Minibinder design against a Roseobacter Rap1a immunity protein domain-containing protein

The target is a Rap1a immunity protein domain-containing protein from an unclassified Roseobacter, and the sequence may cover only one of its domains.

Target sequence: MRVFIAATICVISYWTPNLTLSDTVMNARTLLDACTRVDIDWVNFCNGFMQAAHDQAVGLGLICVPSGTTRLELVETFDVLASRLIALEPTLGEEAGMDVAIIVLSDAYPCN

Starting minibinder: GMSLEEIEKLMYGYPMRKIYVYNEFKAAFKELGDEEALAILDRIADLFQEFKPRFLAAKSLEEMEEIAREYVRVNDELFDELARRLQ

Here is the predicted structure of the unmutated complex.
């Protein structure tokens, strides 16, 4: 008995799942809306986003956050300061959410 | 009167303090299939965005405090209604 048929099927379809990035950057208004929600999925998203903003600001030497500061404290600080900033200058709501987060967190937690 | 910082903590801190209770209600009422309770939860979830423009447009600390306290009262009433529906 020969097994000619089984070998042919195994060769196929080398298609990888297509990992697509969003074709837009999340803007500050959208981020702020997400960060003022109580739904656990949004809470987890926003905590992760603020951790990343903090870590990047640390890497750039822009931020000095006191030991023991929580991610939710960073989120509340972002919500307050970004809300004020966008109210004064609405076009900043269209800027990248990461850039605005780094700016307002750096203002709240300056070094020196 | 409350300071600006105290008023802001009242307004912005409220949803942070309610994360656990909100999501426990949402899970419970989804399992029960209580669509009226889920609509109340949707209103709670949207309430901050409803009050925020008024809060930011306020002309005095007194007006800011009044708006923040109204936001808290409306939220508390909705959470109390959810608690009554569950037990």
């Amino acid at each position: 008995m020969r097994v000619f048929i089984a070998a042919t099927i195994c060769v196929i379809s080398y298609w990888t799942p297509n990992l697509t990035l969003s074709d837009t950057v999340m803007n500050a208004r959208t981020l702020l809306d997400a960060c003022t929600r109580v739904d656990i999925d949004w809470v987890n998203f926003c905590n992760g986003f603020m951790q990343a903003a903090h870590d990047q600001a640390v890497g750039l030497g822009l931020i000095c956050v006191p030991s023991g500061t929580t991610r939710l404290e960073l989120v509340e600080t972002f919500d307050v300061l970004a809300s004020r900033l966008i109210a004064l200058e609405p076009t900043l709501g269209e800027e990248a959410g990461m850039d605005v987060a780094i700016i307002v967190l750096s203002d709240a937690y300056p070094c020196n | 009167g409350m300071s600006l910082e105290e008023i802001e903590k009242l307004m912005y801190g409220y949803p942070m303090r309610k994360i656990y209770v909100y999501n426990e209600f949402k899970a419970a009422f989804k399992e029960l299939g209580d669509e009226e309770a889920l609509a109340i939860l949707d209103r709670i979830a949207d309430l901050f965005q409803e009050f925020k423009p008024r809060f930011l447009a306020a002309k005095s600390l007194e007006e800011m405090e009044e708006i923040a306290r109204e936001y808290v009262r409306v939220n508390d009433e909705l959470f109390d209604e959810l608690a009554r529906r569950l037990q």

All structures and binding outcomes here are computed predictions, and none has been checked by experiment.

1. Asp46 to Tyr: predicted binding deteriorates sharply versus the starting design. Asp46, on the binder's second helix, forms a salt bridge with Arg37 in a loop of the target. Tyrosine removes the negative charge and puts a large ring in its place, and the variant has no reliably modelled binding position, so its contacts cannot be assessed. The lost charge pairing, the added bulk or both could be responsible. The starting sequence remains the working design.

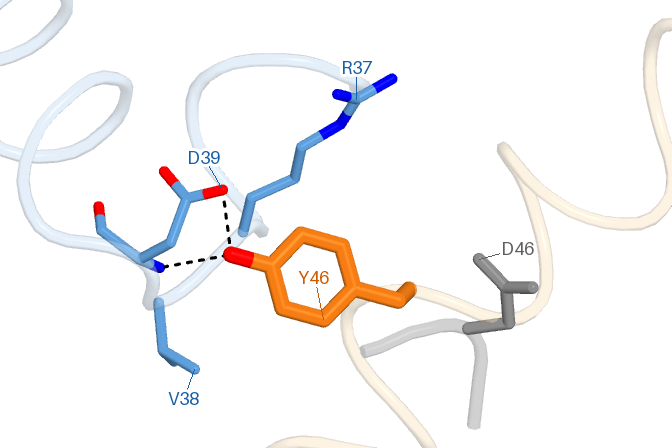
Asp46 to Tyr beside target Arg37, Val38 and Asp39, with the old side chain in gray, the new one in orange and the target's residues in blue. Here and below, any dashes link polar atoms that lie close in one sampled model; a bond that most other predictions lack is treated as absent in the text.

2. Lys52 to Arg, when placed in the working design, favorably shifts predicted binding to the target. Lys52, also on the second helix, only grazes target Leu32, Asp33 and Ser83, whereas arginine settles against Leu32. The mutation keeps the positive charge but offers a slightly longer reach and a broad, flat guanidinium tip, which probably helps turn a glancing contact into real packing. Arg52 is carried forward.

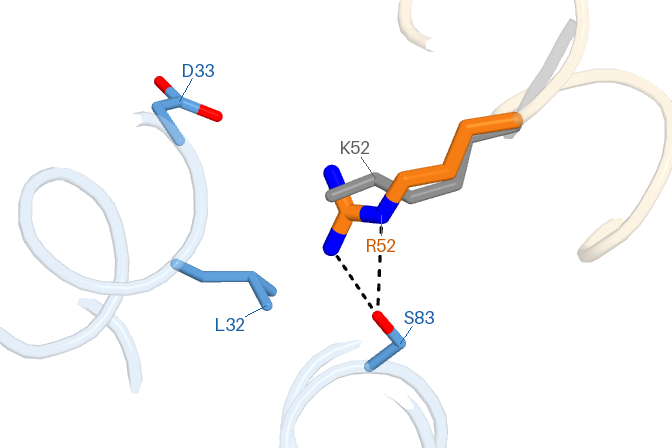
Lys52 to Arg, with target Leu32, Asp33 and Ser83.

3. The Pro15 to Lys variant's modelled grip on the target is tighter than before. Pro15, on the binder's first helix, just brushes target Val38. Lysine reaches further, hydrogen bonding to the backbone of target Cys35, lying against Thr36 and forming a salt bridge with Asp79. Elsewhere, binder Lys9 gains packing and a salt bridge with target Glu76, and binder Lys18 meets Val38, while binder Tyr12 and Ile19 lose touch with target Ser83 and Leu72, respectively. The gain plausibly comes from the longer side chain, although removing a proline may also let the helix sit differently. Lys15 joins the working design.

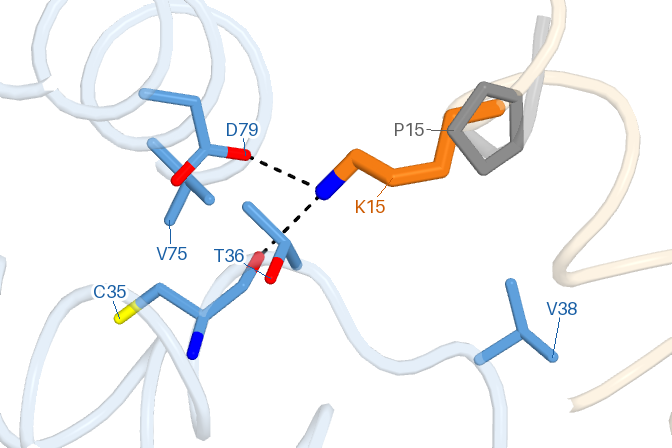
Pro15 to Lys, with target Cys35, Thr36, Val38, Val75 and Asp79.

4. Introducing Tyr20 to Trp is expected to leave binding to the target essentially intact. Tyr20, on the first helix, rests against target Leu72, while the larger tryptophan finds no lasting partner. The contact with Leu72 therefore seems to contribute little at this stage, and the extra aromatic surface goes unused. The working design keeps Tyr20.

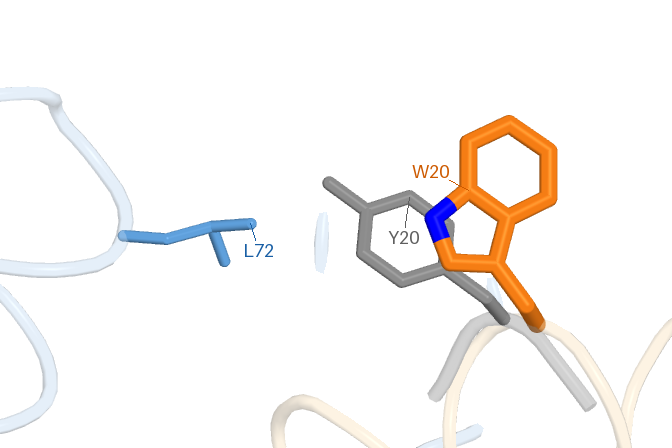
Tyr20 to Trp, with target Leu72.

5. Bottom line on Ala45 to Val: much poorer predicted binding. Ala45, on the second helix, sits at the edge of contact with target Val38. Valine skims Arg37, Val38 and Asp39 without packing firmly on any of them. Meanwhile binder Lys18 comes away from Val38, and binder Lys26 loses its salt bridge with Asp39. A likely reading is that there is little room beside this target loop, so even a modest increase in size disturbs the contacts around it. Ala45 stays.

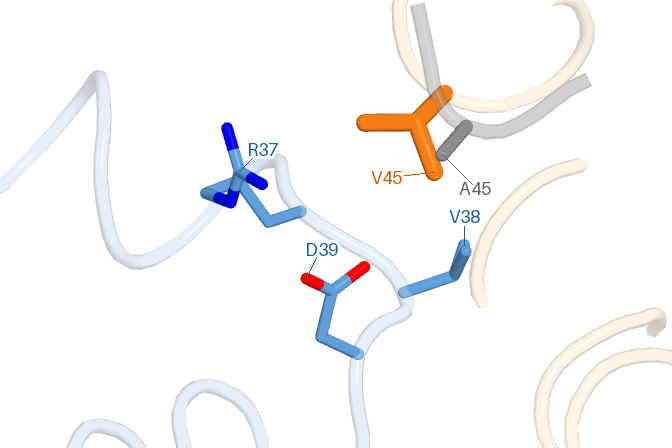
Ala45 to Val, with target Arg37, Val38 and Asp39.

6. Met16 to Ile: predicted binding holds steady versus the working design. Met16, on the first helix, lies across Leu72, Val75 and Glu76 of a target helix. The shorter, branched isoleucine retains only the contact with Glu76. Giving up Leu72 and Val75 has no clear cost, which suggests that methionine draws little benefit from this hydrophobic patch. The mutation is not kept.

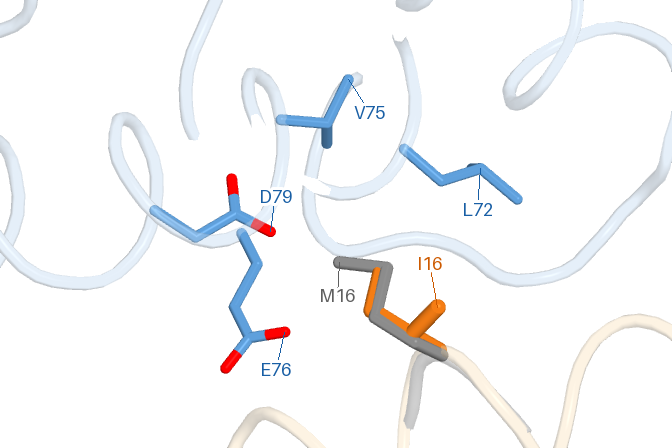
Met16 to Ile, with target Leu72, Val75, Glu76 and Asp79.

7. Ile19 to Ala, when placed in the working design, unfavorably shifts computed binding to the target. Ile19, one turn further along the first helix, packs against target Val38 and Val43. Alanine still touches Val38 but cannot reach Val43. Trimming the side chain to a methyl group probably leaves this hydrophobic site underfilled. Ile19 is retained.

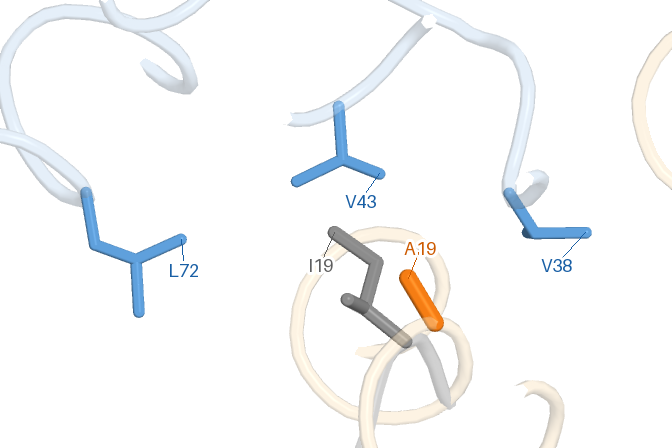
Ile19 to Ala, with target Val38, Val43 and Leu72.

8. The Met16 to Tyr variant's predicted grip on the target is tighter than before. Tyrosine keeps methionine's contacts with target Leu72, Val75 and Glu76, extends the packing to Asp79, and hydrogen bonds to both Asp79 and the backbone of Cys35. A rigid ring with a polar tip appears well suited to a site where nonpolar surface borders hydrogen-bonding groups. The binder's neighboring residues adjust too: the Gly13 backbone hydrogen bonds to target Glu76, Ile19 regains Leu72, and Lys9 stops packing on Glu76. Binder Lys15 trades its Cys35 hydrogen bond and its packing on Thr36 for a hydrogen bond to the Thr36 backbone. Tyr16 enters the working design.

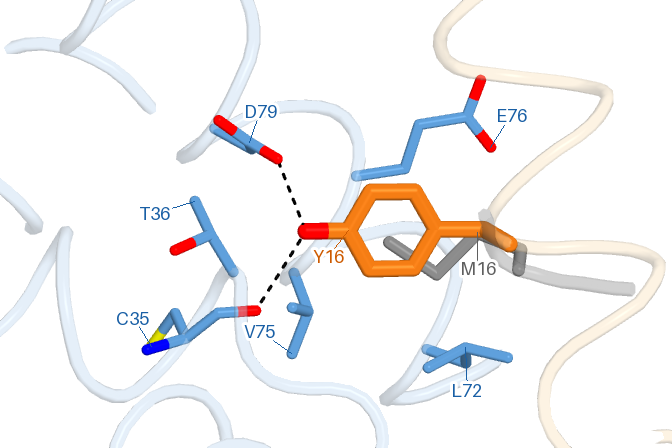
Met16 to Tyr, with target Cys35, Thr36, Leu72, Val75, Glu76 and Asp79.

9. Introducing Glu24 to Tyr is predicted to lower binding to the target. Neither side chain at this first-helix position makes a persistent contact with the target, so the effect seems indirect. Binder Tyr20, which by now packs on target Val43 and hydrogen bonds to Asn47, loses both interactions, and binder Ile19 slips off Leu72. New packing of binder Lys15 on Thr36 and Val38 apparently does not compensate. A bulky ring one turn from Tyr20 may disturb how that stretch of helix meets the target. Glu24 stays.

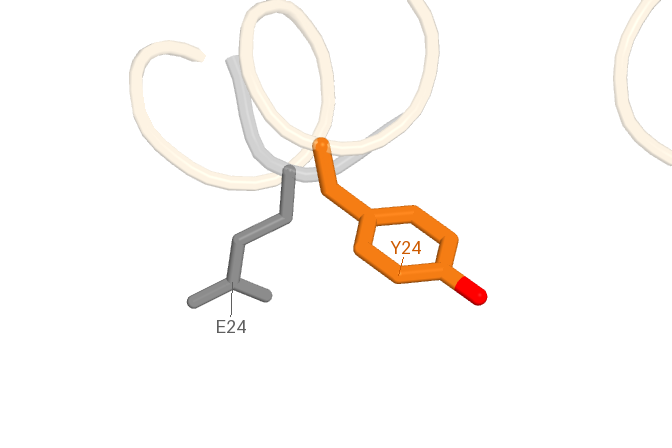
Glu24 to Tyr, with no target residue near enough to be drawn.

10. Bottom line on Arg17 to Gly: improved binding in the prediction. Neither arginine nor glycine at this first-helix position engages the target steadily, and no contacts change elsewhere, so the contacts do not explain the gain. Glycine usually makes a helix less stable, which makes this a poor basis for a general rule. Gly17 is carried forward.

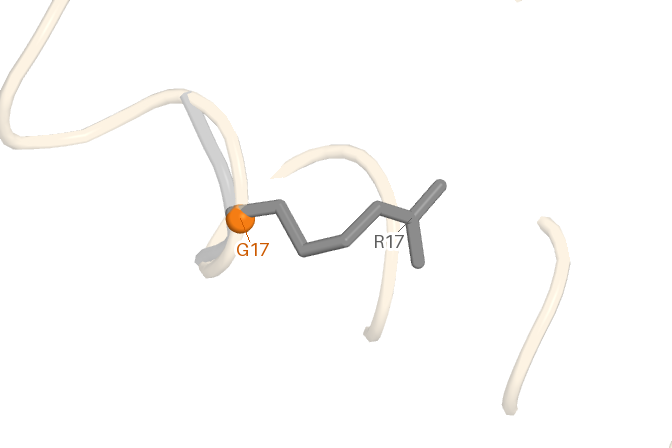
Arg17 to Gly, with no target residue within drawing range.

11. Lys15 to Phe: modelled binding holds steady versus the working design. Lysine's hydrogen bond to the backbone of target Thr36 gives way to packing of the phenyl ring on Thr36 and Val38. Elsewhere, binder Ile19 loses Val38, binder Asn23 loses its hydrogen bond to the Ile40 backbone, and binder Lys26 loses its salt bridge with Asp39. The new packing may offset these losses, and the result suggests that a positive charge is not essential at position 15. The working design keeps Lys15.

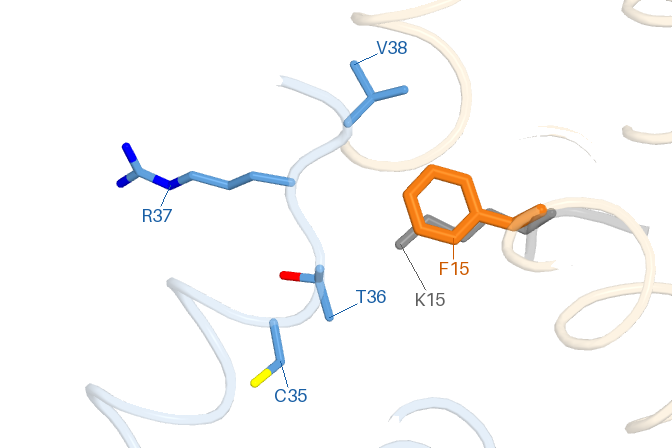
Lys15 to Phe, with target Cys35, Thr36, Arg37 and Val38.

12. Lys15 to Thr, when placed in the working design, shifts predicted binding very unfavorably. Threonine loses the hydrogen bond to the target's Thr36 backbone and only grazes Thr36 and Val38. Binder Glu8 also leaves target Val80, and binder Gly13 and Tyr16 lose their hydrogen bonds to Glu76 and Cys35, respectively. Binder Lys18 gains a contact with Val38, and binder Tyr22 packs on and hydrogen bonds to Asp39, evidently without making up the difference. Since lysine and phenylalanine both serve here while proline and threonine do less well, reach seems to matter more than polarity. Lys15 stays.

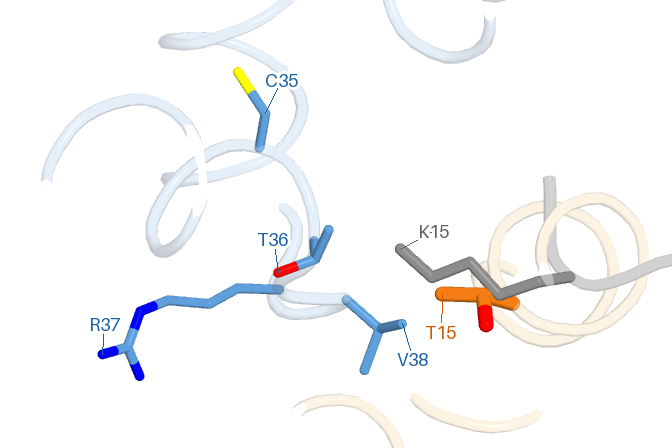
Lys15 to Thr, with target Cys35, Thr36, Arg37 and Val38.

13. The Tyr16 to His variant's computed grip on the target is about as tight as before. Histidine keeps the packing on target Val75 and Glu76 and the hydrogen bond to Asp79, but gives up the Cys35 hydrogen bond and the packing on Leu72 and Asp79. Binder Tyr12 gains a hydrogen bond to Ser83 and binder Lys15 settles on Thr36 and Val38, while binder Ile19 loses Val38 and binder Tyr20 loses Ile40 and Val43. Tyrosine and histidine share a ring that can hydrogen bond to Asp79, which methionine and isoleucine lack, so this may be the useful feature. Tyr16 is retained.

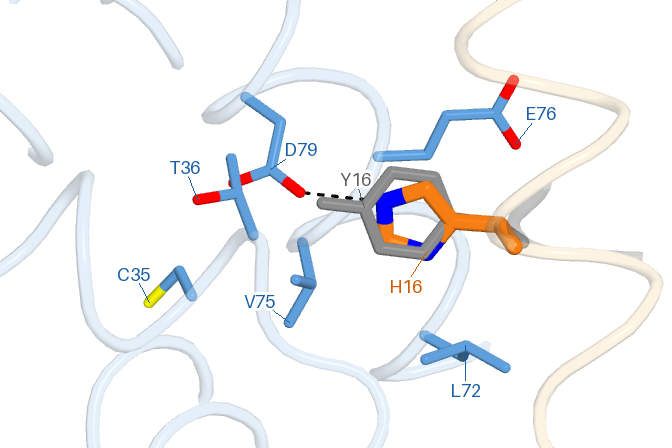
Tyr16 to His, with target Cys35, Thr36, Leu72, Val75, Glu76 and Asp79.

14. Introducing Ile19 to Leu is expected to lower binding to the target. Both side chains pack against target Val38, Val43 and Leu72, so a change of partners cannot account for the drop. Leucine is the same size as isoleucine but branches one carbon further from the backbone, and it may fit less snugly. Together with the alanine result, this suggests that the site is sensitive to shape as well as volume. Ile19 stays.

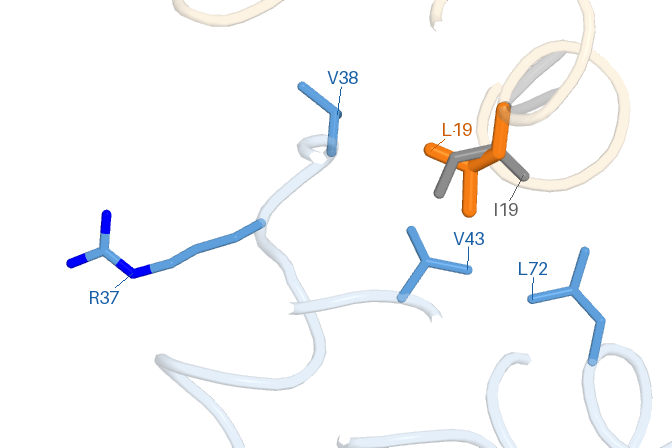
Ile19 to Leu, with target Arg37, Val38, Val43 and Leu72.

15. Bottom line on Ala45 to Leu: far poorer modelled binding. Where alanine hardly meets target Val38, leucine presses a nonpolar side chain against the charged Asp39. Binder Tyr20 loses its packing on target Ile40 and Val43 and its hydrogen bond to Asn47, although binder Lys15 picks up Val38 and a salt bridge with Asp79. Both valine and leucine fare badly at position 45, which supports the idea that added bulk beside the target loop displaces better contacts. The working design keeps Ala45.

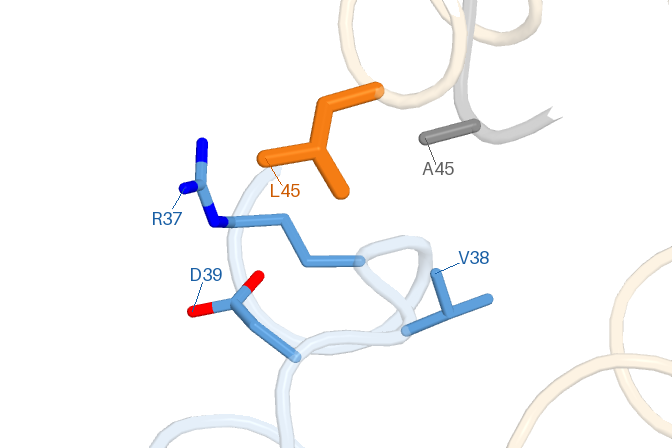
Ala45 to Leu, with target Arg37, Val38 and Asp39.

16. Leu4 to Phe: predicted binding deteriorates versus the working design. Leu4, near the start of the first helix, lightly touches target Arg84, and phenylalanine packs against it. Aromatic rings often pair well with arginine, yet the added contact comes with a worse result, and no lost interaction accounts for it. The rigid ring may simply be awkward at this edge of the interface. The mutation is not kept.

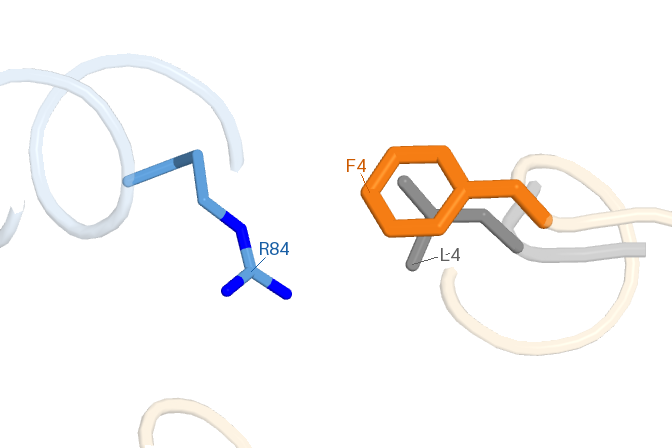
Leu4 to Phe, with target Arg84.

17. Leu4 to Met, when placed in the working design, leaves predicted binding about where it was. Like leucine, methionine only brushes target Arg84. A flexible nonpolar side chain of similar size seems to be tolerated here without adding anything. Leu4 stays.

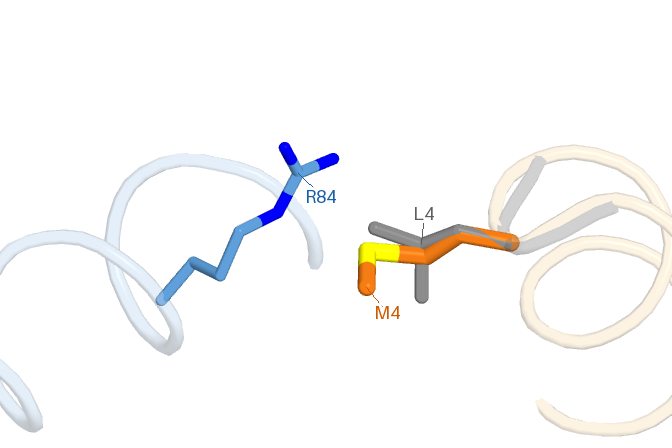
Leu4 to Met, with target Arg84.

The best design overall combines Pro15 to Lys, Met16 to Tyr, Arg17 to Gly and Lys52 to Arg. It is predicted to bind far better than the starting design, and its interface is modelled with confidence.

Final minibinder: GMSLEEIEKLMYGYKYGKIYVYNEFKAAFKELGDEEALAILDRIADLFQEFRPRFLAAKSLEEMEEIAREYVRVNDELFDELARRLQ

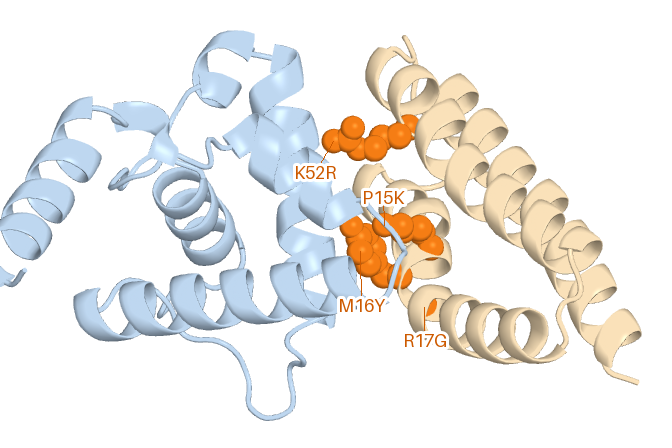
The whole final complex, with the target in pale blue, the binder in pale orange and the side chains that differ from the start as orange spheres.

Against this target, the predictions favor a binder whose first helix carries most of the interface, with hydrophobic packing bordered by polar contacts. Binder position 19 does best with isoleucine, fitted against target Val38, Val43 and Leu72. Position 16 favors a ring that can hydrogen bond to target Asp79 while lying on Val75 and Glu76, either tyrosine or histidine. Position 15 favors a side chain with enough reach to engage target Thr36, such as lysine or phenylalanine. On the second helix, arginine is preferred to lysine at position 52, and in the final model it packs on target Leu32 and Thr36, pairs with Asp79 and hydrogen bonds to Ser83.

The final model surrounds these with salt bridges from binder Glu8, Lys9 and Lys26 to target Arg84, Glu76 and Asp39, respectively, and with hydrogen bonds from binder Asn23 to the Val38 and Ile40 backbone and from binder Gln49 to Thr36. Binder Tyr12, Tyr22, Phe48 and Leu56 add packing. None of these positions is mutated in the trials, so their individual importance is untested. Binder Tyr20 lies on target Ile40, Val43 and Leu72 and hydrogen bonds to Asn47, though tryptophan there does about as well in an earlier design.

The predictions argue most strongly against enlarging binder Ala45 beside the target's Arg37 to Asp39 loop, replacing Asp46 with tyrosine, or shortening position 15 to threonine. They also disfavor alanine or leucine at position 19, phenylalanine at position 4 and tyrosine at position 24, and they favor glycine over arginine at position 17 for reasons the contacts do not reveal.